Client: The target is a DUF4332 domain-containing protein from Pseudoalteromonas.

Target sequence: MRCPEIDDLEFSERGKLAVKEIRRIKEINQWLSATITVGTFANIFAGNGIIKSHYNLTQTDFDAFSTALKSSPSIARKTIETISGLQAIKAKTSKERQFWKAVYNGCEAAK

Starting antibody Fv: VH: QVQLVQSGAEVRKPGASVKVSCKASGDTSTYSYDSWVRQAPGQGLEWMGGIIPFSGKANYAQAFQGRVTITANESTSTAYMELSSLRSEDTAIYYCARLSYNIFALAYWGAGTLVTVSS VL: DIQMTQSPSTLSASIGDRVTITCRASEGIYFNLAWYQQKPGKAPKLLIYKASSLQSGAPSRFSGSGSGTDFTLTISSLQPDDFATYYCQQIHDDPLTFGGGTKLEIK

Predicted complex (target, then binder):
């Protein structure tokens, strides 16, 4: 299981739109909010707040996200996997690429 | 309001292949998942597989692995299911169904395509 | 693969009856279950999603319950329009397997 720690992550504009799409998928937002109440992934995917803030991603944050995915339906996990895979390919900074790859790998591991 | 329109009924001989299309209209979502479900006469529903059109990634039920190919043309909003090495047991109605991302269930169904396999 | 066992396979009931149909998963699927209604010659129609949430446009006499492995669909007071075949489907893991169906017939 690979999850690099990422200091000072800032999303590209394309990355911010992808985060907003994930937040709008009702089932994802609902069970993430019920499972992850604090930490970086809660602030990114389960919140309604501004996305432009800088983030620090730890292994603990990623482990909590992966655990929350286990209760989700397979198509929800595949949808996040698809969005994150595309963003990892298109990422122009190393930090954003690492973030989207970690999300992608988390969706695969949750199966 | 999504409508799924399937291609017309097909008659085939054993050993042949058939390809059924499913065109979606009215869907403004960026992401979709299209499933294929069959129902033989007097039988229940059998999930065959599905595809994420955006990625082209398909998944198949084990019973159909190696005989079914599911593809999508994102630009025409059309999914396809091709079943090869047909047998008389493959006589069935083949449905396409689209998963609704708001609820993660098959909310939209085509009317079905009858495929008849006979000598 | 997750097997879905649905019972009974056939059920005879009268208008006004309370009807219960069950669906059992071979392993835990949390709440990742849908119910469909199918009338002869028609495509299935979504009735319940997420085990207990009623689909828009479905009559309020339909309800779903359960989690994990044991699920039920209930019709509180059977109406003429409810005579159909009902299927459960799990959407937790591929393949997205259906139950065997329950044919609800007029007594």
């Amino acid at each position: 299981m690979r999850c690099p720690e990422i200091d000072d992550l800032e999303f590209s504009e394309r990355g911010k739109l992808a985060v907003k799409e994930i937040r709008r998928i009702k089932e994802i937002n609902q069970w993430l909010s019920a499972t992850i109440t604090v930490g970086t992934f809660a602030n990114i995917f389960a919140g309604n707040g501004i996305i432009k803030s800088h983030y620090n991603l730890t292994q603990t944050d990623f482990d909590a996200f992966s655990t929350a995915l286990k209760s989700s339906p397979s198509i929800a996990r595949k949808t996040i996997e698809t969005i994150s895979g595309l963003q990892a390919i298109k990422a122009k900074t190393s930090k954003e690429r690492q973030f989207w790859k970690a999300v992608y790998n988390g969706c695969e591991a949750a199966k | 309001q999504v409508q799924l329109v399937q291609s017309g009924a097909e008659v085939r001989k054993p050993g042949a292949s058939v390809k059924v299309s499913c065109k979606a209209s009215g869907d403004t979502s960026t992401y979709s998942y299209d499933s294929w479900v069959r129902q033989a006469p007097g039988q229940g529903l059998e999930w065959m597989g599905g595809i994420i059109p955006f990625s082209g990634k398909a998944n198949y039920a084990q019973a159909f692995q190696g005989r079914v190919t599911i593809t999508a043309n994102e630009s025409t909003s059309t999914a396809y299911m091709e079943l090869s090495s047909l047998r008389s047991e493959d006589t069935a109605i083949y449905y396409c169904a689209r998963l609704s991302y708001n609820i993660f269930a098959l909310a939209y169904w085509g009317a079905g395509t009858l495929v008849t396999v006979s000598s | 693969d997750i097997q879905m066992t649905q019972s009974p396979s056939t059920l005879s009931a009268s208008i006004g009856d309370r009807v219960t149909i069950t669906c059992r998963a071979s392993e835990g699927i949390y709440f990742n279950l849908a119910w469909y209604q199918q009338k002869p010659g028609k495509a299935p129609k979504l009735l319940i999603y997420k085990a207990s949430s009623l689909q828009s446009g479905a009559p309020s006499r339909f309800s779903g319950s359960g989690s994990g492995t044991d699920f039920t669909l209930t019709i509180s007071s059977l109406q003429p329009d409810d005579f159909a075949t009902y299927y459960c489907q799990q959407i937790h893991d591929d393949p997205l397997t259906f139950g065997g169906g329950t044919k609800l017939e007029i007594k």

Consultant: All structures and outcomes here are computed rather than measured, with each sequence change judged by how a model rates the predicted interface.

Client: With each chain numbered sequentially, H: and L: marking the antibody's chains and target residues unprefixed, what does H:Y101D/L:Y30L/L:D94G do?

Consultant: Predicted binding is much weaker. In the starting design, H:Y101 in CDR-H3 lies against I75 and T79 and hydrogen-bonds to T79. L:Y30 in CDR-L1 rests on S71, while L:D94 in CDR-L3 hydrogen-bonds to S74 and forms a salt bridge with K78. The model cannot place the mutant reliably, and no single substitution can be blamed. The starting design remains the parent.

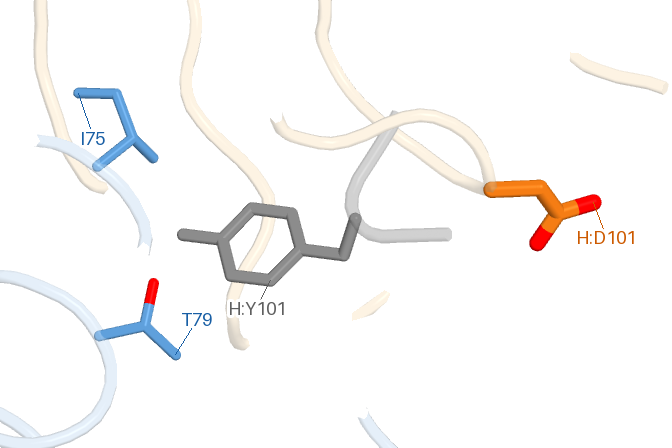
H:Y101D near target I75 and T79, with the mutant laid onto the parent's pose, the old side chain gray, the new one orange and target residues blue. Only one of the repeated predictions is pictured each time, with dashes for its possible hydrogen bonds; a bond that most other predictions lack is treated as absent in the text.

Client: And L:Y30L alone?

Consultant: It is computed to be strongly unfavorable, so the parent stays. Leucine lacks the flat ring and hydroxyl of the tyrosine beside S71, but the binding mode is too uncertain to show which matters. This substitution could by itself account for the previous result.

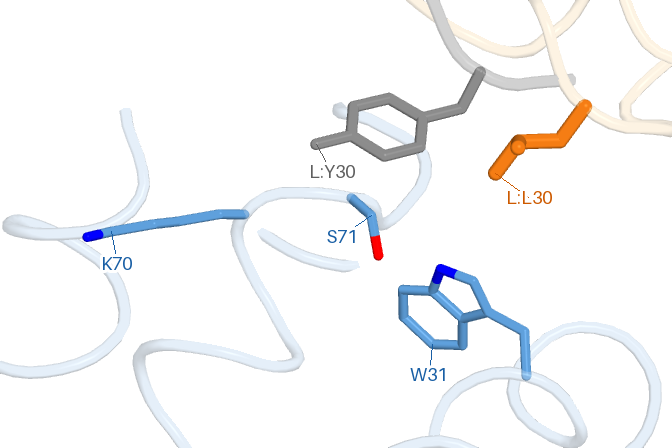
L:Y30L with target W31, K70 and S71.

Client: What about H:F54L/L:H92R/L:L96V?

Consultant: That mutant is less likely to bind, by the model, and is dropped. In the parent, H:F54 in CDR-H2 covers T82 and L86. In CDR-L3, L:H92 touches S71 and makes hydrogen bonds involving S72, S74 and R77, while L:L96 only grazes S74. An arginine near R77 might be repelled, but there is no dependable structure to check, and the substitutions cannot be separated.

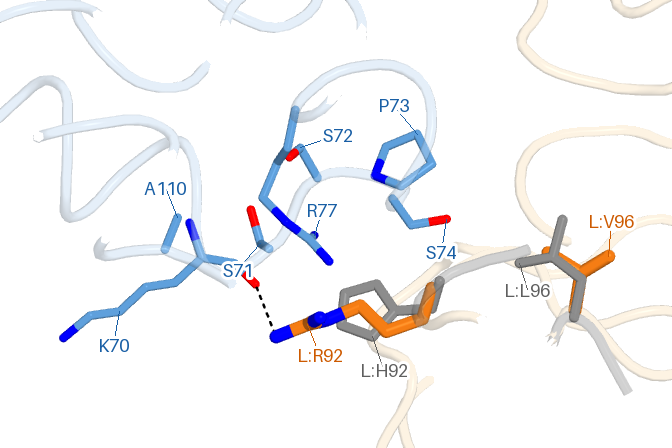
L:H92R and L:L96V with target K70, S71, S72, P73, S74, R77 and A110.

Client: How does L:D94E fare?

Consultant: Predicted binding is stronger, and this mutant becomes the parent. Glutamate keeps the salt bridge with K78, while neighboring L:D93 takes over hydrogen bonding to S74. The extra methylene may let the acid reach the lysine more comfortably. Some packing against E27, P73 and I75 is lost elsewhere, so the improvement is not simply a matter of more contact.

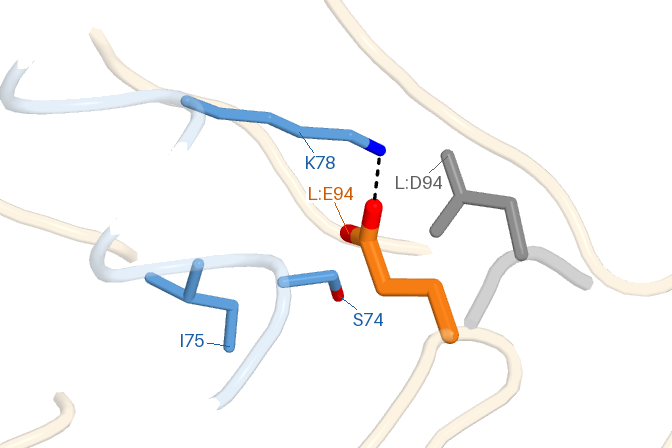
L:D94E with target S74, I75 and K78.

Client: What happens with H:N102S?

Consultant: The prediction is essentially unchanged, and the parent is retained. Asparagine and serine both just brush R24 and K26 from CDR-H3, which suggests the amide contributes little. H:F54 loses contact with T82 at no evident cost.

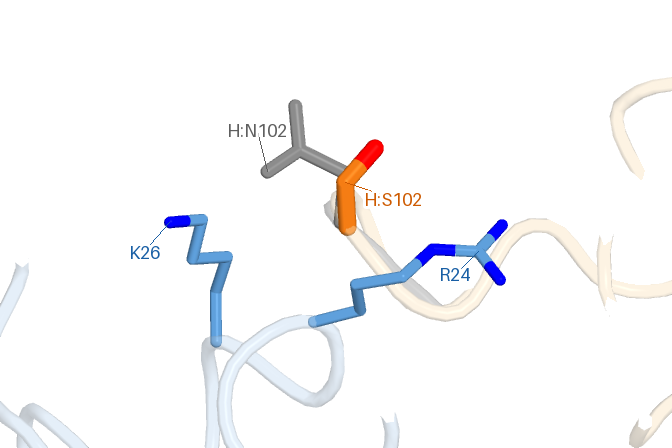
H:N102S with target R24 and K26.

Client: And H:F104Y?

Consultant: By the model, it is far less likely to bind, so phenylalanine stays. This CDR-H3 ring sits among I25, E27, P73, I75 and A76. Tyrosine keeps I25 and I75, reaches I28 and hydrogen-bonds to the A76 backbone, but leaves E27 and P73. The largely nonpolar site probably cannot take the hydroxyl without a rearrangement, and the new bond does not compensate.

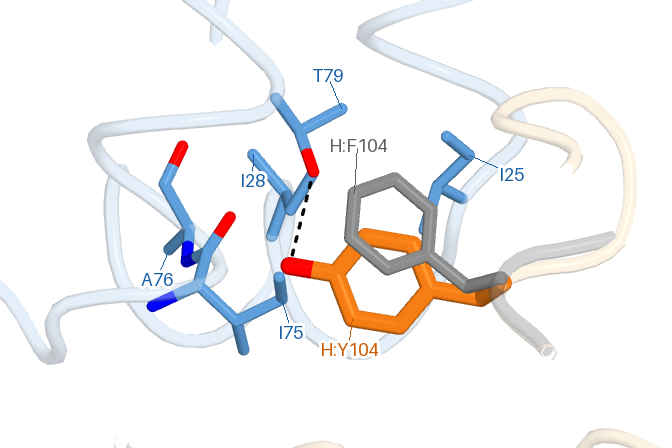
H:F104Y with target I25, I28, I75, A76 and T79, the parent laid onto the mutant's pose.

Client: What does H:Y33W do?

Consultant: It is computed to be unfavorable and is not kept. The CDR-H1 tyrosine rests against I75, and tryptophan extends that contact to K78. Some light-chain packing returns, but H:Y101 trades its hydrogen bond to T79 for one to E21, and L:D93 loses S74. The larger ring may push its neighbors out of position.

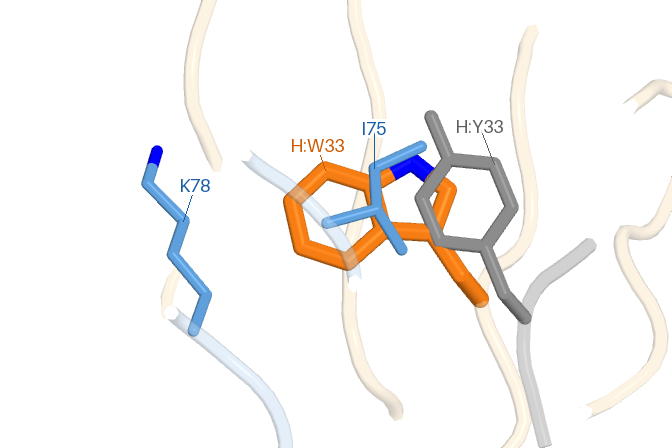
H:Y33W with target I75 and K78.

Client: How about L:Y30I?

Consultant: Predicted binding weakens, leaving the parent in place. Isoleucine lies against W31 instead of S71. Elsewhere, L:F31 meets Q30 and H:K57 forms a salt bridge with E81, without rescuing the design. Together with the leucine result, this suggests that a purely aliphatic side chain suits the spot beside S71 poorly.

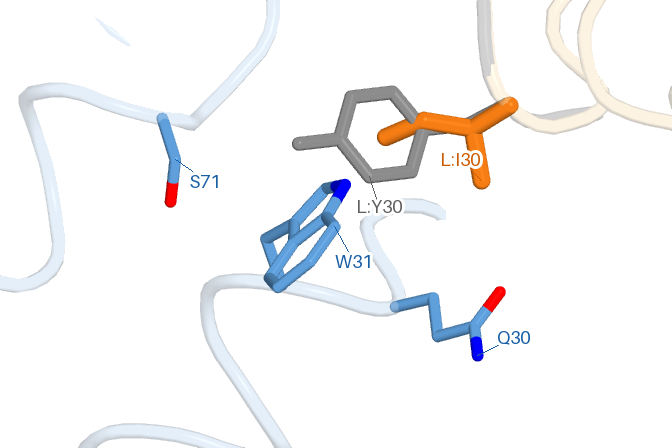
L:Y30I with target Q30, W31 and S71, the parent laid onto the mutant's pose.

Client: What is the result for H:N102G?

Consultant: The mutant is less likely to bind, by the model, and is set aside. The faint contact with R24 and K26 gives way to no consistent contact, which explains little. Since serine is tolerated, glycine may instead make CDR-H3 too flexible around H:Y101 and H:F104.

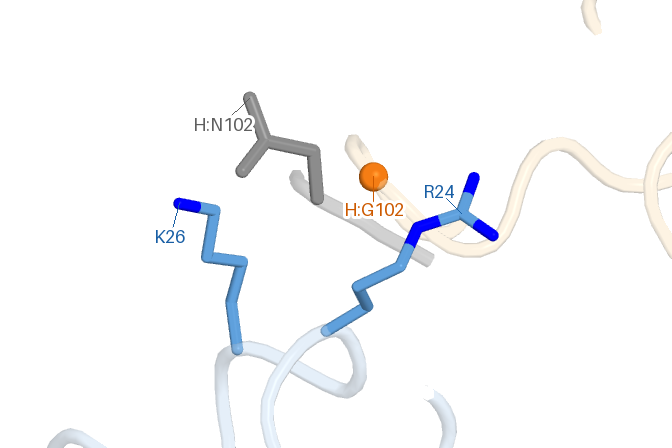
H:N102G with target R24 and K26.

Client: And H:Y101W/L:K50H/L:E94L?

Consultant: The combination is computed to be unfavorable, so the parent stands. H:W101 keeps the tyrosine's contacts with I25 and T79 and adds E21 and R24, but loses the hydrogen bond to T79. In CDR-L2, the salt bridge from L:K50 to E27 becomes a glancing histidine contact. L:L94 lies against I75 and K78 but cannot pair with the lysine's charge. The added packing probably fails to replace these polar interactions, though their separate costs are unknown.

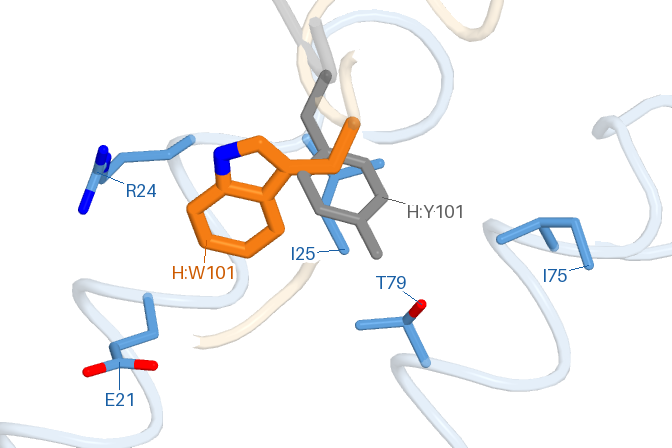
H:Y101W with target E21, R24, I25, I75 and T79.

Client: What comes of H:L99M/H:Y101S/L:N32T?

Consultant: Predicted binding drops sharply, and none of these is carried forward. In CDR-H3, H:M99 skims I75 just as leucine does, while H:S101 gives up I25 and T79 and only brushes K26. In CDR-L1, L:T32 keeps the asparagine's contact with P73 and adds W31. Losing the tyrosine ring is a plausible cause, but the other substitutions may contribute.

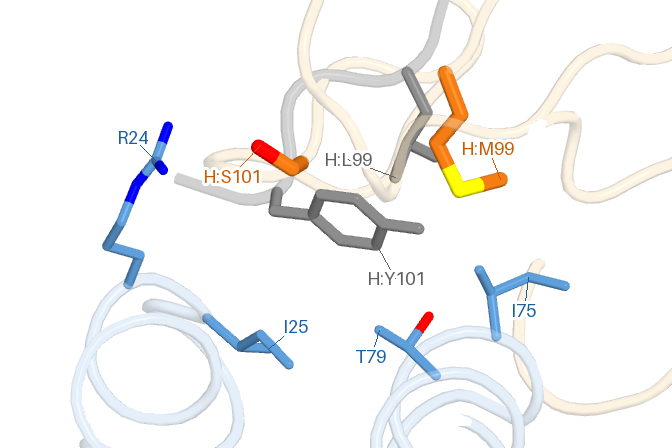
H:Y101S and H:L99M with target R24, I25, I75 and T79.

Client: What about H:F54L/L:Y30R/L:H92Y?

Consultant: This mutant is more likely to bind, by the model, and becomes the parent. H:L54 covers T82 and L86 as phenylalanine does. L:R30 has only slight contact with S71, so a ring is apparently not essential there. L:Y92 preserves the backbone hydrogen bond with S74 and adds packing against P73, and aromatic rings often sit well on proline. H:Y31 also gains a hydrogen bond to the E21 backbone. The credit belongs to the set, since none is isolated.

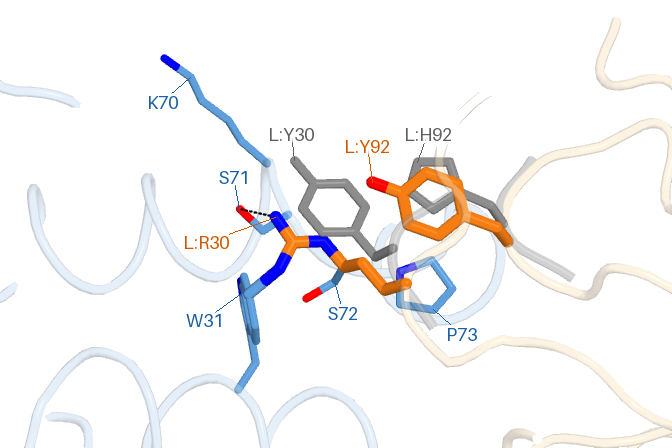
L:H92Y and L:Y30R with target W31, K70, S71, S72 and P73.

Client: How does H:S55K compare?

Consultant: It is computed to be about neutral and is not adopted. The CDR-H2 serine sits against T82, which lysine only grazes. H:Y31 loses its bond to E21 and its contact with T79, and H:L54 leaves L86. Those interactions may therefore be dispensable.

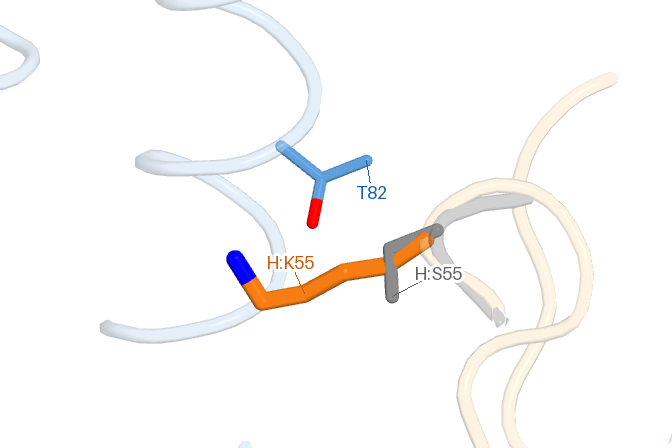
H:S55K with target T82.

Client: And H:N102T?

Consultant: Predicted binding holds about level, so asparagine stays. Threonine makes the same light contact with R24 and K26. Unlike glycine, each small polar side chain tried here is tolerated, which fits a role in maintaining the loop's shape.

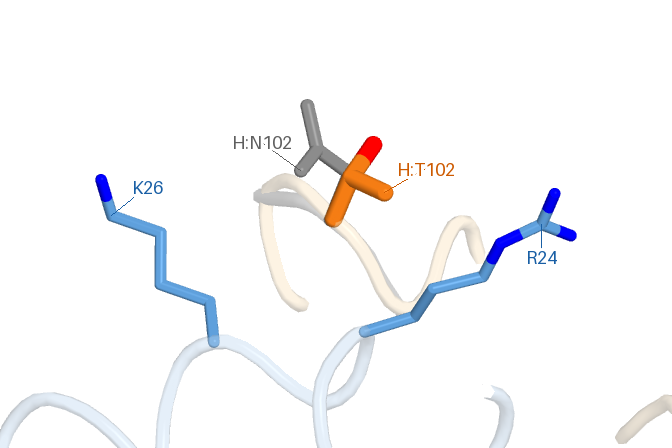
H:N102T with target R24 and K26.

Client: What does L:N32I do?

Consultant: It is computed to be highly unfavorable, and the parent is unchanged. Asparagine lightly touches E27 and P73, whereas isoleucine presses against P73 alone. Salt bridges appear from H:K57 to E81 and from L:D93 to R77, while H:Y31 loses its bond to E21. These contacts do not explain so large a drop. A branched, nonpolar side chain may fit poorly near the charged E27.

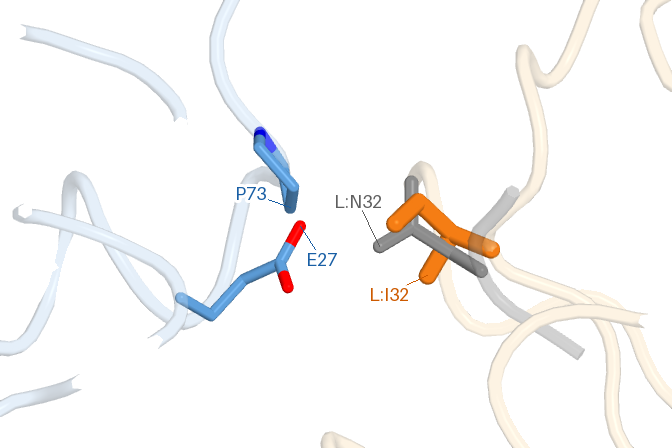
L:N32I with target E27 and P73.

Client: How about L:D93H?

Consultant: The mutant is about as likely to bind as the parent, by the model, and is not taken up. Aspartate hydrogen-bonds to S74, and histidine does so through that residue's backbone. Hydrogen bonding seems sufficient at this CDR-L3 position, with no need for a negative charge.

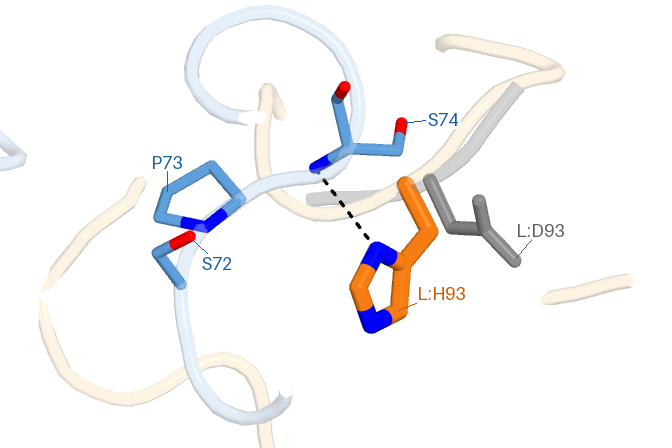
L:D93H with target S72, P73 and S74.

Client: What happens with H:Y31I?

Consultant: The substitution is computed to be favorable, making this mutant the parent. The CDR-H1 tyrosine spans E21, I25, T79 and I83 and hydrogen-bonds to the E21 backbone. Isoleucine gives up E21 and I25 and settles against T79, T82 and I83. A compact hydrophobic group probably fits this helix face better, even though H:L54 loses L86 and H:F104 loses I75.

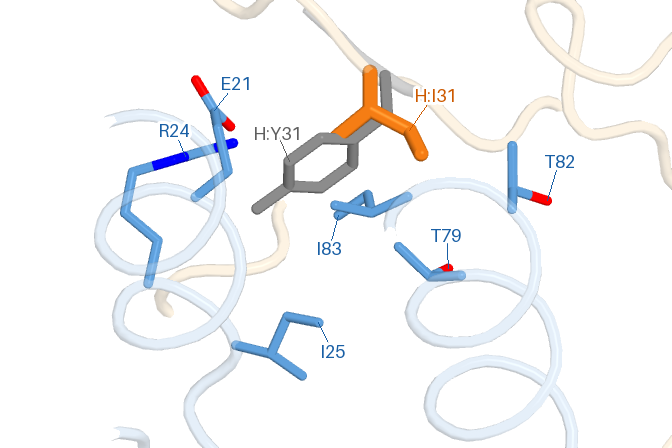
H:Y31I with target E21, R24, I25, T79, T82 and I83.

Client: And H:F104L?

Consultant: Predicted binding is weaker, so the parent is kept. Of the phenylalanine's contacts with I25, E27, P73 and A76, leucine retains only P73. L:E94 also slips off I75, although H:L54 regains L86. Leucine appears too small to fill this site, just as tyrosine appears too long or too polar.

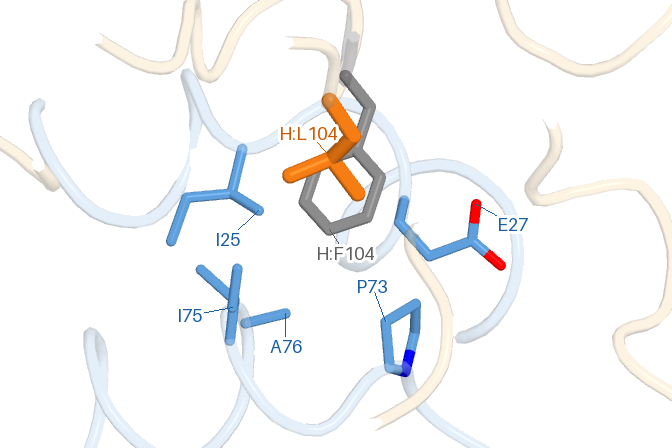
H:F104L with target I25, E27, P73, I75 and A76.

Client: Which design is best overall?

Consultant: The one carrying H:Y31I/H:F54L/L:Y30R/L:H92Y/L:D94E. Its predicted binding is much stronger than that of the starting design, and the model is confident about its interface.

Its sequence is: VH: QVQLVQSGAEVRKPGASVKVSCKASGDTSTISYDSWVRQAPGQGLEWMGGIIPLSGKANYAQAFQGRVTITANESTSTAYMELSSLRSEDTAIYYCARLSYNIFALAYWGAGTLVTVSS VL: DIQMTQSPSTLSASIGDRVTITCRASEGIRFNLAWYQQKPGKAPKLLIYKASSLQSGAPSRFSGSGSGTDFTLTISSLQPDDFATYYCQQIYDEPLTFGGGTKLEIK

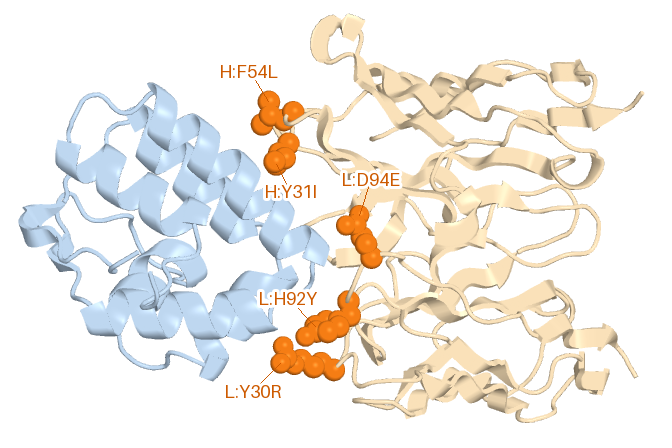
The whole final complex, with the target pale blue, the binder pale orange and side chains that differ from the start as orange spheres.

Client: So what does this target want from a binder?

Consultant: The predictions favor well-fitted hydrophobic contacts from the heavy chain. H:F104 fills the site formed by I25, E27, P73 and A76, and both alternatives tried are unfavorable. A compact aliphatic residue at H:31 suits T79, T82 and I83, with H:L54 beside T82. Tyrosine is preferred to tryptophan at H:33, against I75. H:Y101 combines packing on I25 and T79 with a hydrogen bond to T79, though its replacements appear only in combinations.

On the light chain, they favor mostly polar partners. L:E94 pairs with K78, L:93 needs only a hydrogen-bonding group for S74, and L:Y92 lies on P73 while bonding to the S74 backbone. In the best design, L:R30 rests on W31 and hydrogen-bonds to the S71 backbone, L:N32 bonds to E27, and L:K50 bonds to Q30.

H:55 tolerates lysine, and H:102 accepts small polar residues. The predictions argue against leucine or isoleucine at L:30, isoleucine at L:32, glycine at H:102, and tyrosine or leucine at H:104. Extra contacts or salt bridges alone do not ensure stronger predicted binding.